Researcher: The site on this DUF2969 domain-containing protein from Vagococcus elongatus poses a mixed chemical problem: greasy side chains on a helix and the neighbouring strands lie among charged and polar groups. A binder has to cover the former without stranding the latter.

The target sequence is: MNEKEQAKVNKMSKNKNTNKNTEIEVKEFEINKEGKLIPCYELKVGKKIIGTLEETEPKKISVIMDGETAMVVKTVEEGIEAVIRQWNLFQ

The starting binder, an 87-residue minibinder that meets it with its first and third helices, is: MSRRRRSSALEALLAFLSIRQEVAQSLRRRLRENRGLDPSVIREIKRSVMRQFRREAKKKGLDPLVASRLNRVYDQIDEIIERERAQ

Modeller: All the structures and outcomes here are computed predictions, not assay results.

Researcher: Binder Glu22, on the first helix, rests against target Thr22. What's the predicted effect of Glu22→Gln on binding?

Modeller: Neutral. The glutamine keeps that contact, so the charge seems unimportant, and binder Leu13 slips off target Glu81. The starting design remains the running best.

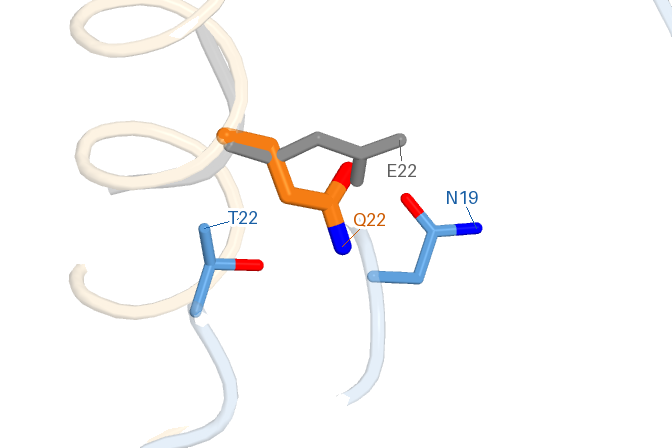
Glu22→Gln near target Asn19 and Thr22, with the old side chain gray, the new one orange and target residues blue. Here and below, any dashes link polar atoms that lie close in one sampled model; only those that persist from model to model count as bonds in the text.

Researcher: Binder Leu10, on the same helix, grazes target Glu28 and Ile80. Would the design be expected to bind better or worse after Leu10→Asp?

Modeller: Far worse, with no reliable placement on the target. A carboxylate is probably unwelcome between an acid and a hydrophobic side chain. Leucine stays.

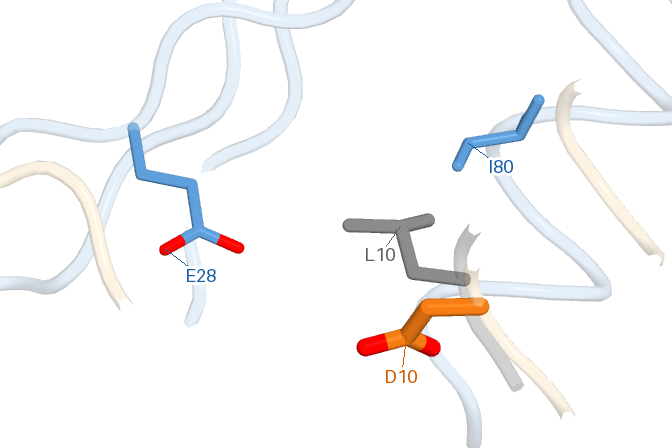
Leu10→Asp overlaid on the earlier pose, with target Glu28 and Ile80.

Researcher: Binder Leu14 packs against target Val26 and Ile80. On the third helix, binder Arg83 touches target Leu89 and Phe90 and hydrogen-bonds to the Leu89 backbone. Does Leu14→Ile/Arg83→Tyr reduce predicted affinity?

Modeller: No, it raises it, and this becomes the running best. Ile14 sits on target Ile24 and Val26, while Tyr83 covers target Leu89 and Phe90 without the hydrogen bond. Binder Arg20 gains a salt bridge to target Glu81, which binder Leu13 leaves. Both new side chains plausibly suit their greasy partners, but neither can be credited alone.

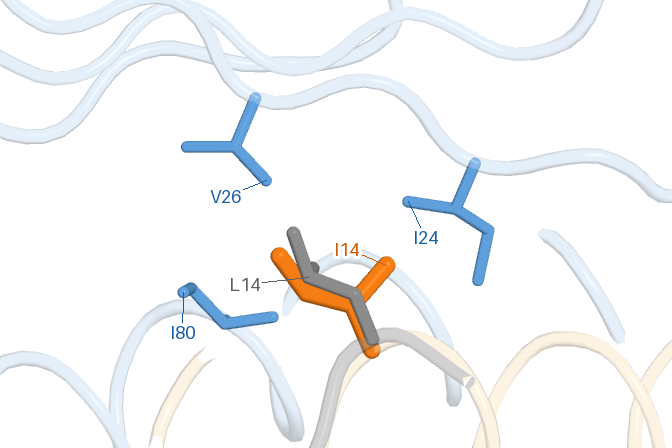
Leu14→Ile with target Ile24, Val26 and Ile80.

Researcher: Binder Arg4, in the opening loop, brushes target Glu28, and binder Arg72, on the third helix, forms a salt bridge with target Glu81. What's the modelled effect of Arg4→Asn/Arg72→Gln?

Modeller: Neutral, so neither is kept. Asn4 has no lasting contact, and Gln72 only skims target Glu81. Other binder arginines near that acid may make the bridge dispensable.

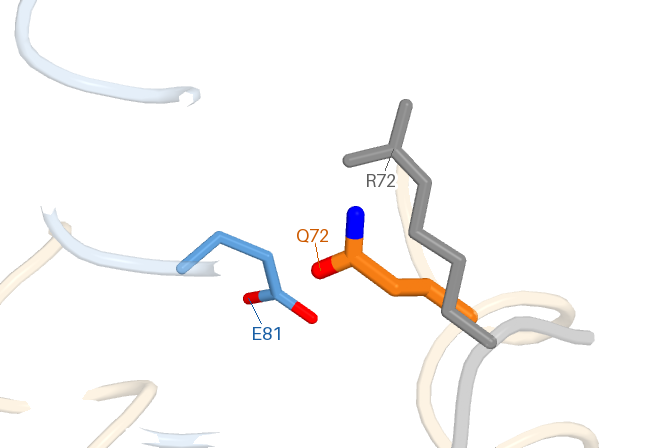
Arg72→Gln with target Glu81.

Researcher: Take binder Arg4 alone, with its light touch on target Glu28. Is predicted binding better or worse after Arg4→Glu?

Modeller: Neither, it should be similar. Glu4 finds no steady partner, and tolerance of a reversed charge suggests this position contributes little. The running best is unchanged.

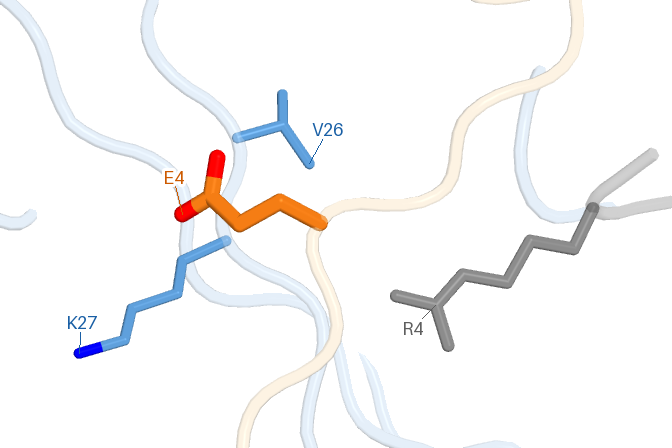
Arg4→Glu near target Val26 and Lys27, with the old binder overlaid on the new pose.

Researcher: Binder Glu79, on the third helix, pairs with target Arg85. Does Glu79→Lys reduce computed affinity?

Modeller: Yes, sharply, and no convincing complex emerges. Lysine presumably turns an attraction into a repulsion between positive charges. Glutamate stays.

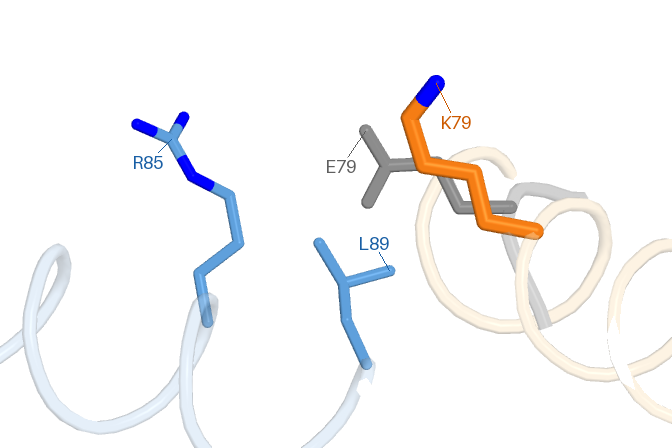
Glu79→Lys with target Arg85 and Leu89.

Researcher: Binder Gln25, on the first helix, hydrogen-bonds to the backbone of target Asn21 and leans on target Thr22. What's the predicted effect of Gln25→Arg?

Modeller: Positive, making it the running best. Arg25 keeps the threonine contact but loses the hydrogen bond. Elsewhere, binder Ala24 settles against target Asn88, and binder Gln76 bonds to the backbone of target Arg85. The gain may come from better seating overall, since the arginine's own contacts don't explain it.

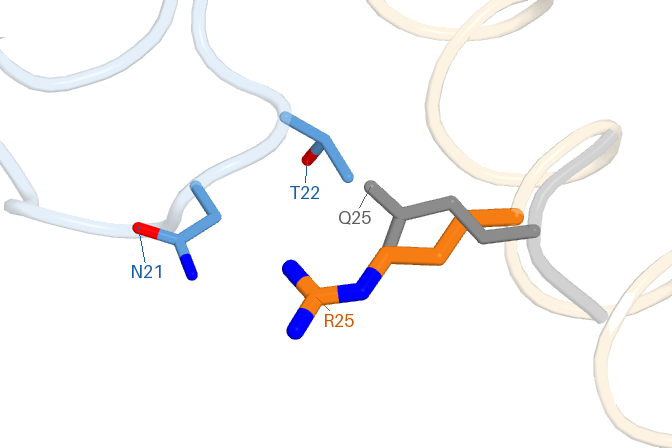
Gln25→Arg with target Asn21 and Thr22.

Researcher: Binder Ile14 lies on the strand residues Ile24 and Val26 of the target. Would you expect better or worse binding after Ile14→Val?

Modeller: Much worse, so isoleucine stays. Valine touches both residues and target Ile80 too, but the binder shifts. Its Arg6 and Leu10 reach target Tyr41, while its Gln21, Ala24 and Arg28 lose packing against target Thr22, Asn88 and Gln91 respectively. Being a carbon smaller than leucine or isoleucine, valine may draw this end inward at the other end's expense.

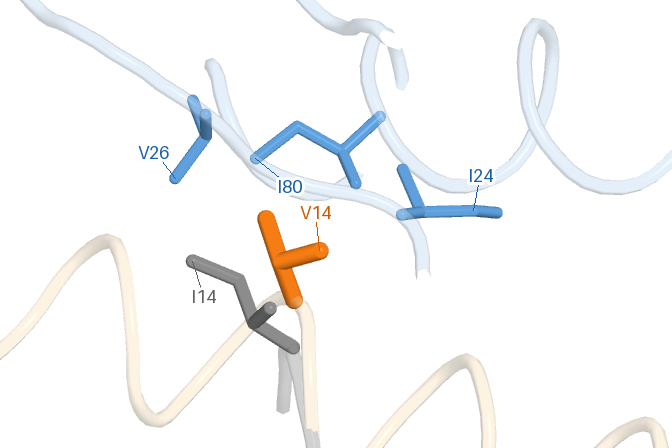
Ile14→Val with target Ile24, Val26 and Ile80.

Researcher: Back to binder Arg72 and its salt bridge with target Glu81. Does Arg72→Asn reduce predicted affinity?

Modeller: Yes, it reduces it, and arginine stays. Asn72 hardly reaches target Glu81 or Arg85. Binder Arg20 ends up near the like charge of target Arg85, and binder Ser18 loses its bond to the target Ile24 backbone. Glutamine was tolerated in the earlier pair, so the shorter side chain and these rearrangements may matter more than the lost charge.

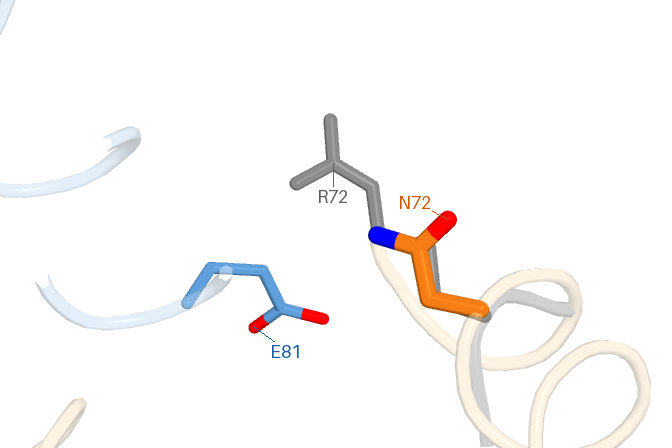
Arg72→Asn with target Glu81.

Researcher: Binder Ser18, on the first helix, touches target Ile24 and hydrogen-bonds to its backbone. What's the computed effect of Ser18→Leu?

Modeller: Strongly negative, so serine stays. Leucine contacts target Glu23 and Ile24 but cannot make the side-chain hydrogen bond. Binder Ala24 leaves target Asn88, and binder Arg32 and Gln76 lose their bonds to the backbones of target Gln91 and Arg85. The extra bulk probably levers the binder out of place.

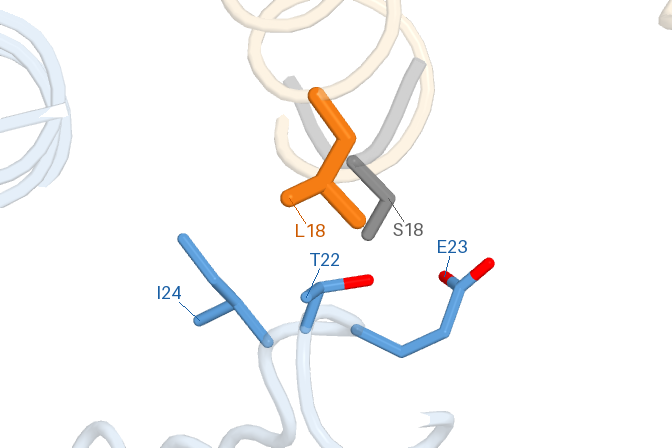
Ser18→Leu with target Thr22, Glu23 and Ile24.

Researcher: Binder Gln76, on the third helix, lies against target Arg85 and Asn88, hydrogen-bonding to the former's backbone and to the latter. Is binding predicted to be better or worse after Gln76→Val?

Modeller: Far worse, with no dependable pose. Valine lacks both the reach and the amide, which likely leaves those polar groups unpartnered. Glutamine stays.

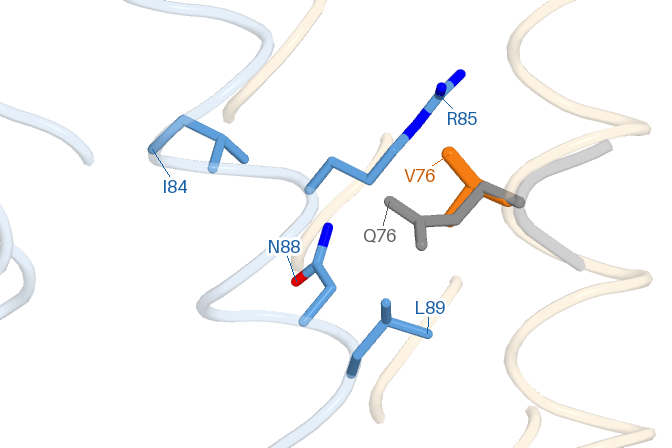
Gln76→Val with target Ile84, Arg85, Asn88 and Leu89.

Researcher: Binder Ala24, on the first helix, sits against target Asn88. Does Ala24→Leu reduce modelled affinity?

Modeller: Yes, greatly, and the binder's position becomes uncertain. A gap that fits a methyl group probably has no room for leucine. Alanine stays.

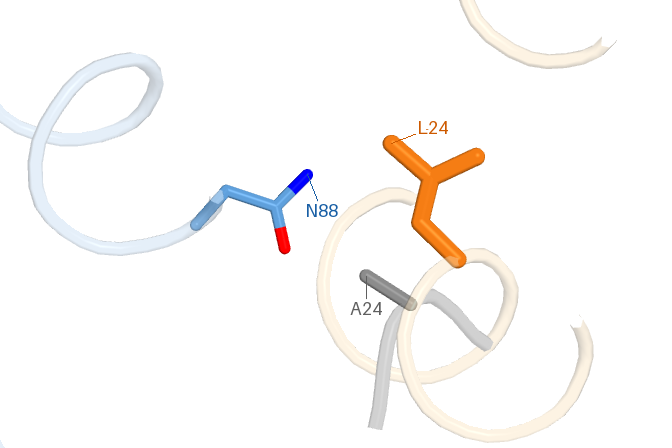
Ala24→Leu with target Asn88.

Researcher: The binder's own Ile80, on the third helix, packs against target Leu89. What's the predicted effect of Ile80→Ala?

Modeller: Very negative, so it isn't kept. Alanine holds no steady contact and the binder moves. Its Arg6 pairs with target Glu28, but its Ser18, Gln21 and Ala24 lose contacts with target Ile24, Thr22 and Asn88 respectively. The isoleucine's hydrophobic bulk appears to hold this end in place.

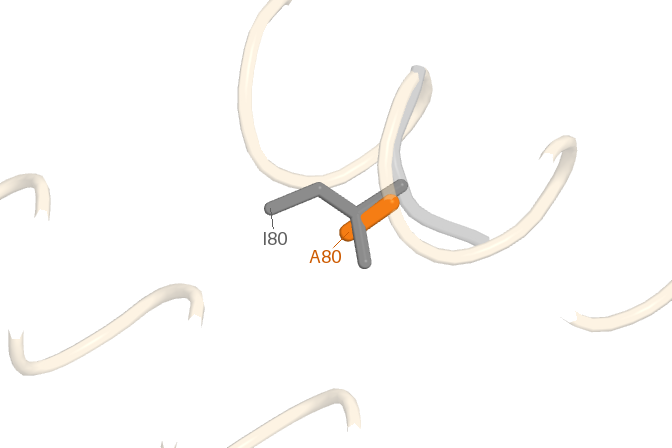
Ile80→Ala, with the old binder overlaid on the new pose.

Researcher: Binder Arg28, on the first helix, hydrogen-bonds to the backbones of target Asn88 and Leu89 and touches target Gln91. Would computed binding be better or worse after Arg28→His?

Modeller: Better, and it becomes the running best. Histidine keeps all those contacts, and binder Glu79 adds packing against target Leu89. A compact ring may supply the same bonds with less flexibility to give up, though the contacts alone don't settle it.

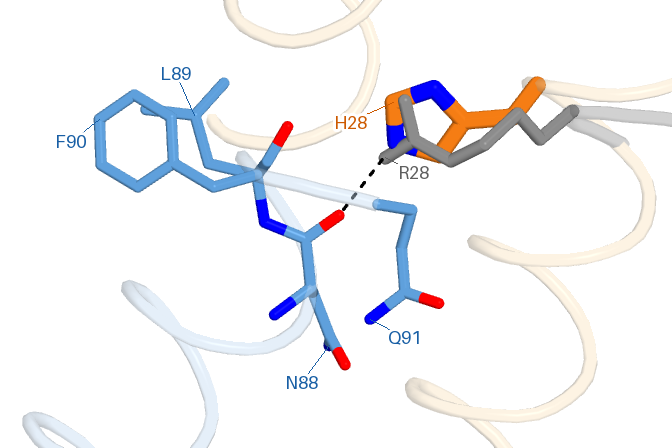
Arg28→His with target Asn88, Leu89, Phe90 and Gln91.

Researcher: Binder Tyr83 covers target Leu89 and Phe90. Does Tyr83→Ile reduce predicted affinity?

Modeller: Yes, by a wide margin, so tyrosine stays. The binder adopts a different pose, in which Ile83 has no stable partner. Arginine and tyrosine both reach these residues, which suggests that length or a flat face is needed as well as greasiness.

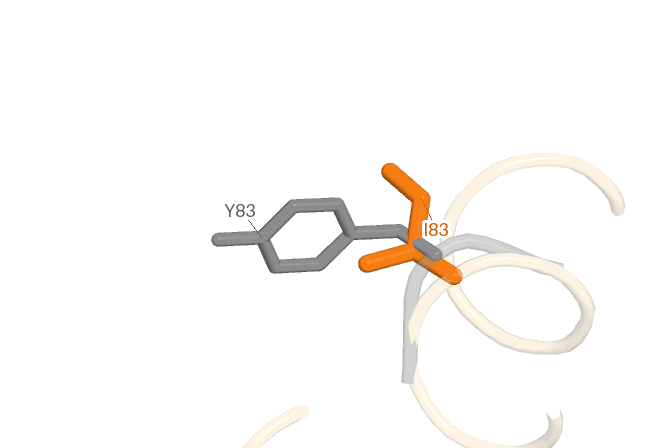
Tyr83→Ile, with the old binder overlaid on the new pose.

Researcher: Binder Met1, in the opening loop, just brushes target Glu28, and binder Leu17, on the first helix, packs against target Ile80, Glu81 and Ile84. What's the modelled effect of Met1→Gln/Leu17→Ile?

Modeller: Strongly negative, and neither is kept. Gln1 makes no lasting contact. Ile17 retains the same partners, but the pose shifts: binder His28 loses its hold on target Leu89 and Gln91, and binder Arg69 loses its bridge to target Glu81. Branching nearer the backbone at position 17 could disturb the fit, but the two mutations can't be separated.

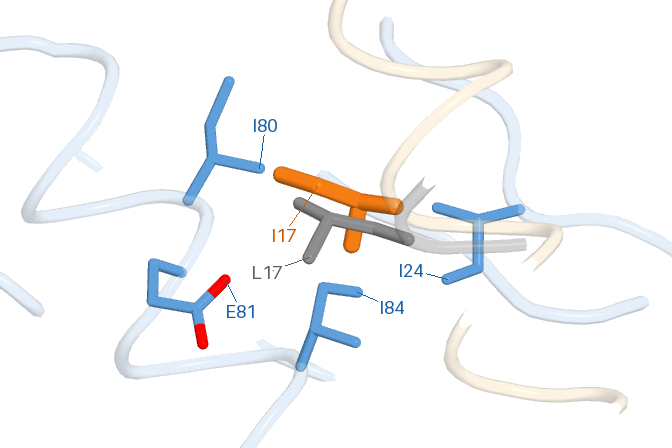
Leu17→Ile with target Ile24, Ile80, Glu81 and Ile84.

Researcher: Binder Arg20, on the first helix, forms a salt bridge with target Glu81. Would the design be expected to bind better or worse after Arg20→Leu?

Modeller: Better, making it the running best. Leucine gives up the bridge and only grazes target Asn88. Binder Gln21 and Arg72 gain hydrogen bonds with target Thr22 and Arg85 respectively, both involving backbone, while binder Glu79 comes off target Leu89. Removing a positive charge may ease crowding near target Arg85, while binder Arg69 and Arg72 still serve target Glu81.

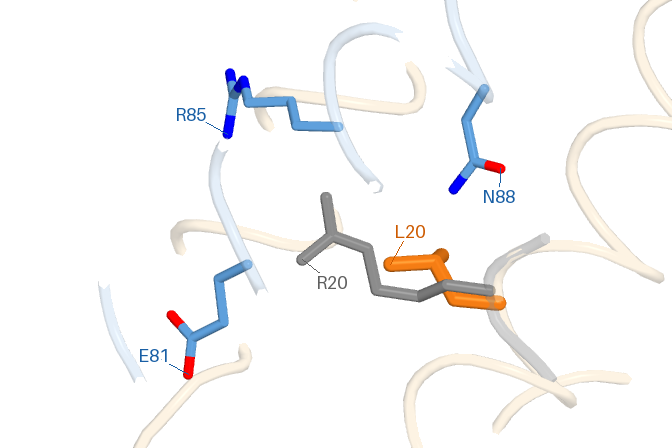
Arg20→Leu with target Glu81, Arg85 and Asn88.

Researcher: Which design is best overall?

Modeller: That last one, carrying Leu14→Ile/Arg20→Leu/Gln25→Arg/Arg28→His/Arg83→Tyr. It is predicted to bind far better than the start, with a confidently modelled interface.

Its sequence is: MSRRRRSSALEALIAFLSILQEVARSLHRRLRENRGLDPSVIREIKRSVMRQFRREAKKKGLDPLVASRLNRVYDQIDEIIEYERAQ

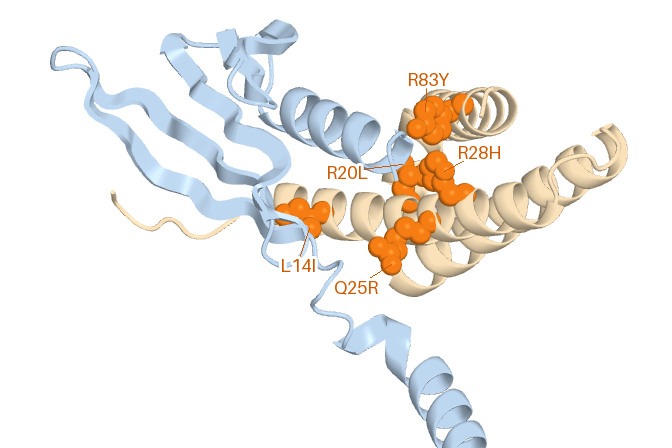
The whole final complex, with the target pale blue, the binder pale orange and side chains that differ from the start as orange spheres.

Researcher: So what does this target want from a binder?

Modeller: The predictions favor well-fitted hydrophobic packing at both ends. At one, binder Ile14 covers target Ile24 and Val26, and binder Leu17 covers target Ile80 and Ile84. At the other, binder Ile80 and the ring of Tyr83 cover target Leu89, with the ring also reaching Phe90.

Among the polar groups, they favor hydrogen-bonding side chains at binder positions 28 and 76, histidine and glutamine here, for the end of the target helix. Target Arg85 calls for an acid at binder position 79, and target Glu81 is met by binder Arg69 and Arg72, with leucine preferred to another arginine at binder position 20. Arginine is favored at binder position 25, while positions 4 and 22 look permissive.

On the binder, they argue against bulk in place of Ser18 or Ala24, smaller side chains at 14, 72, 76, 80 or 83 such as valine, asparagine, alanine or isoleucine where each was tried, an acid at 10 and a positive charge at 79.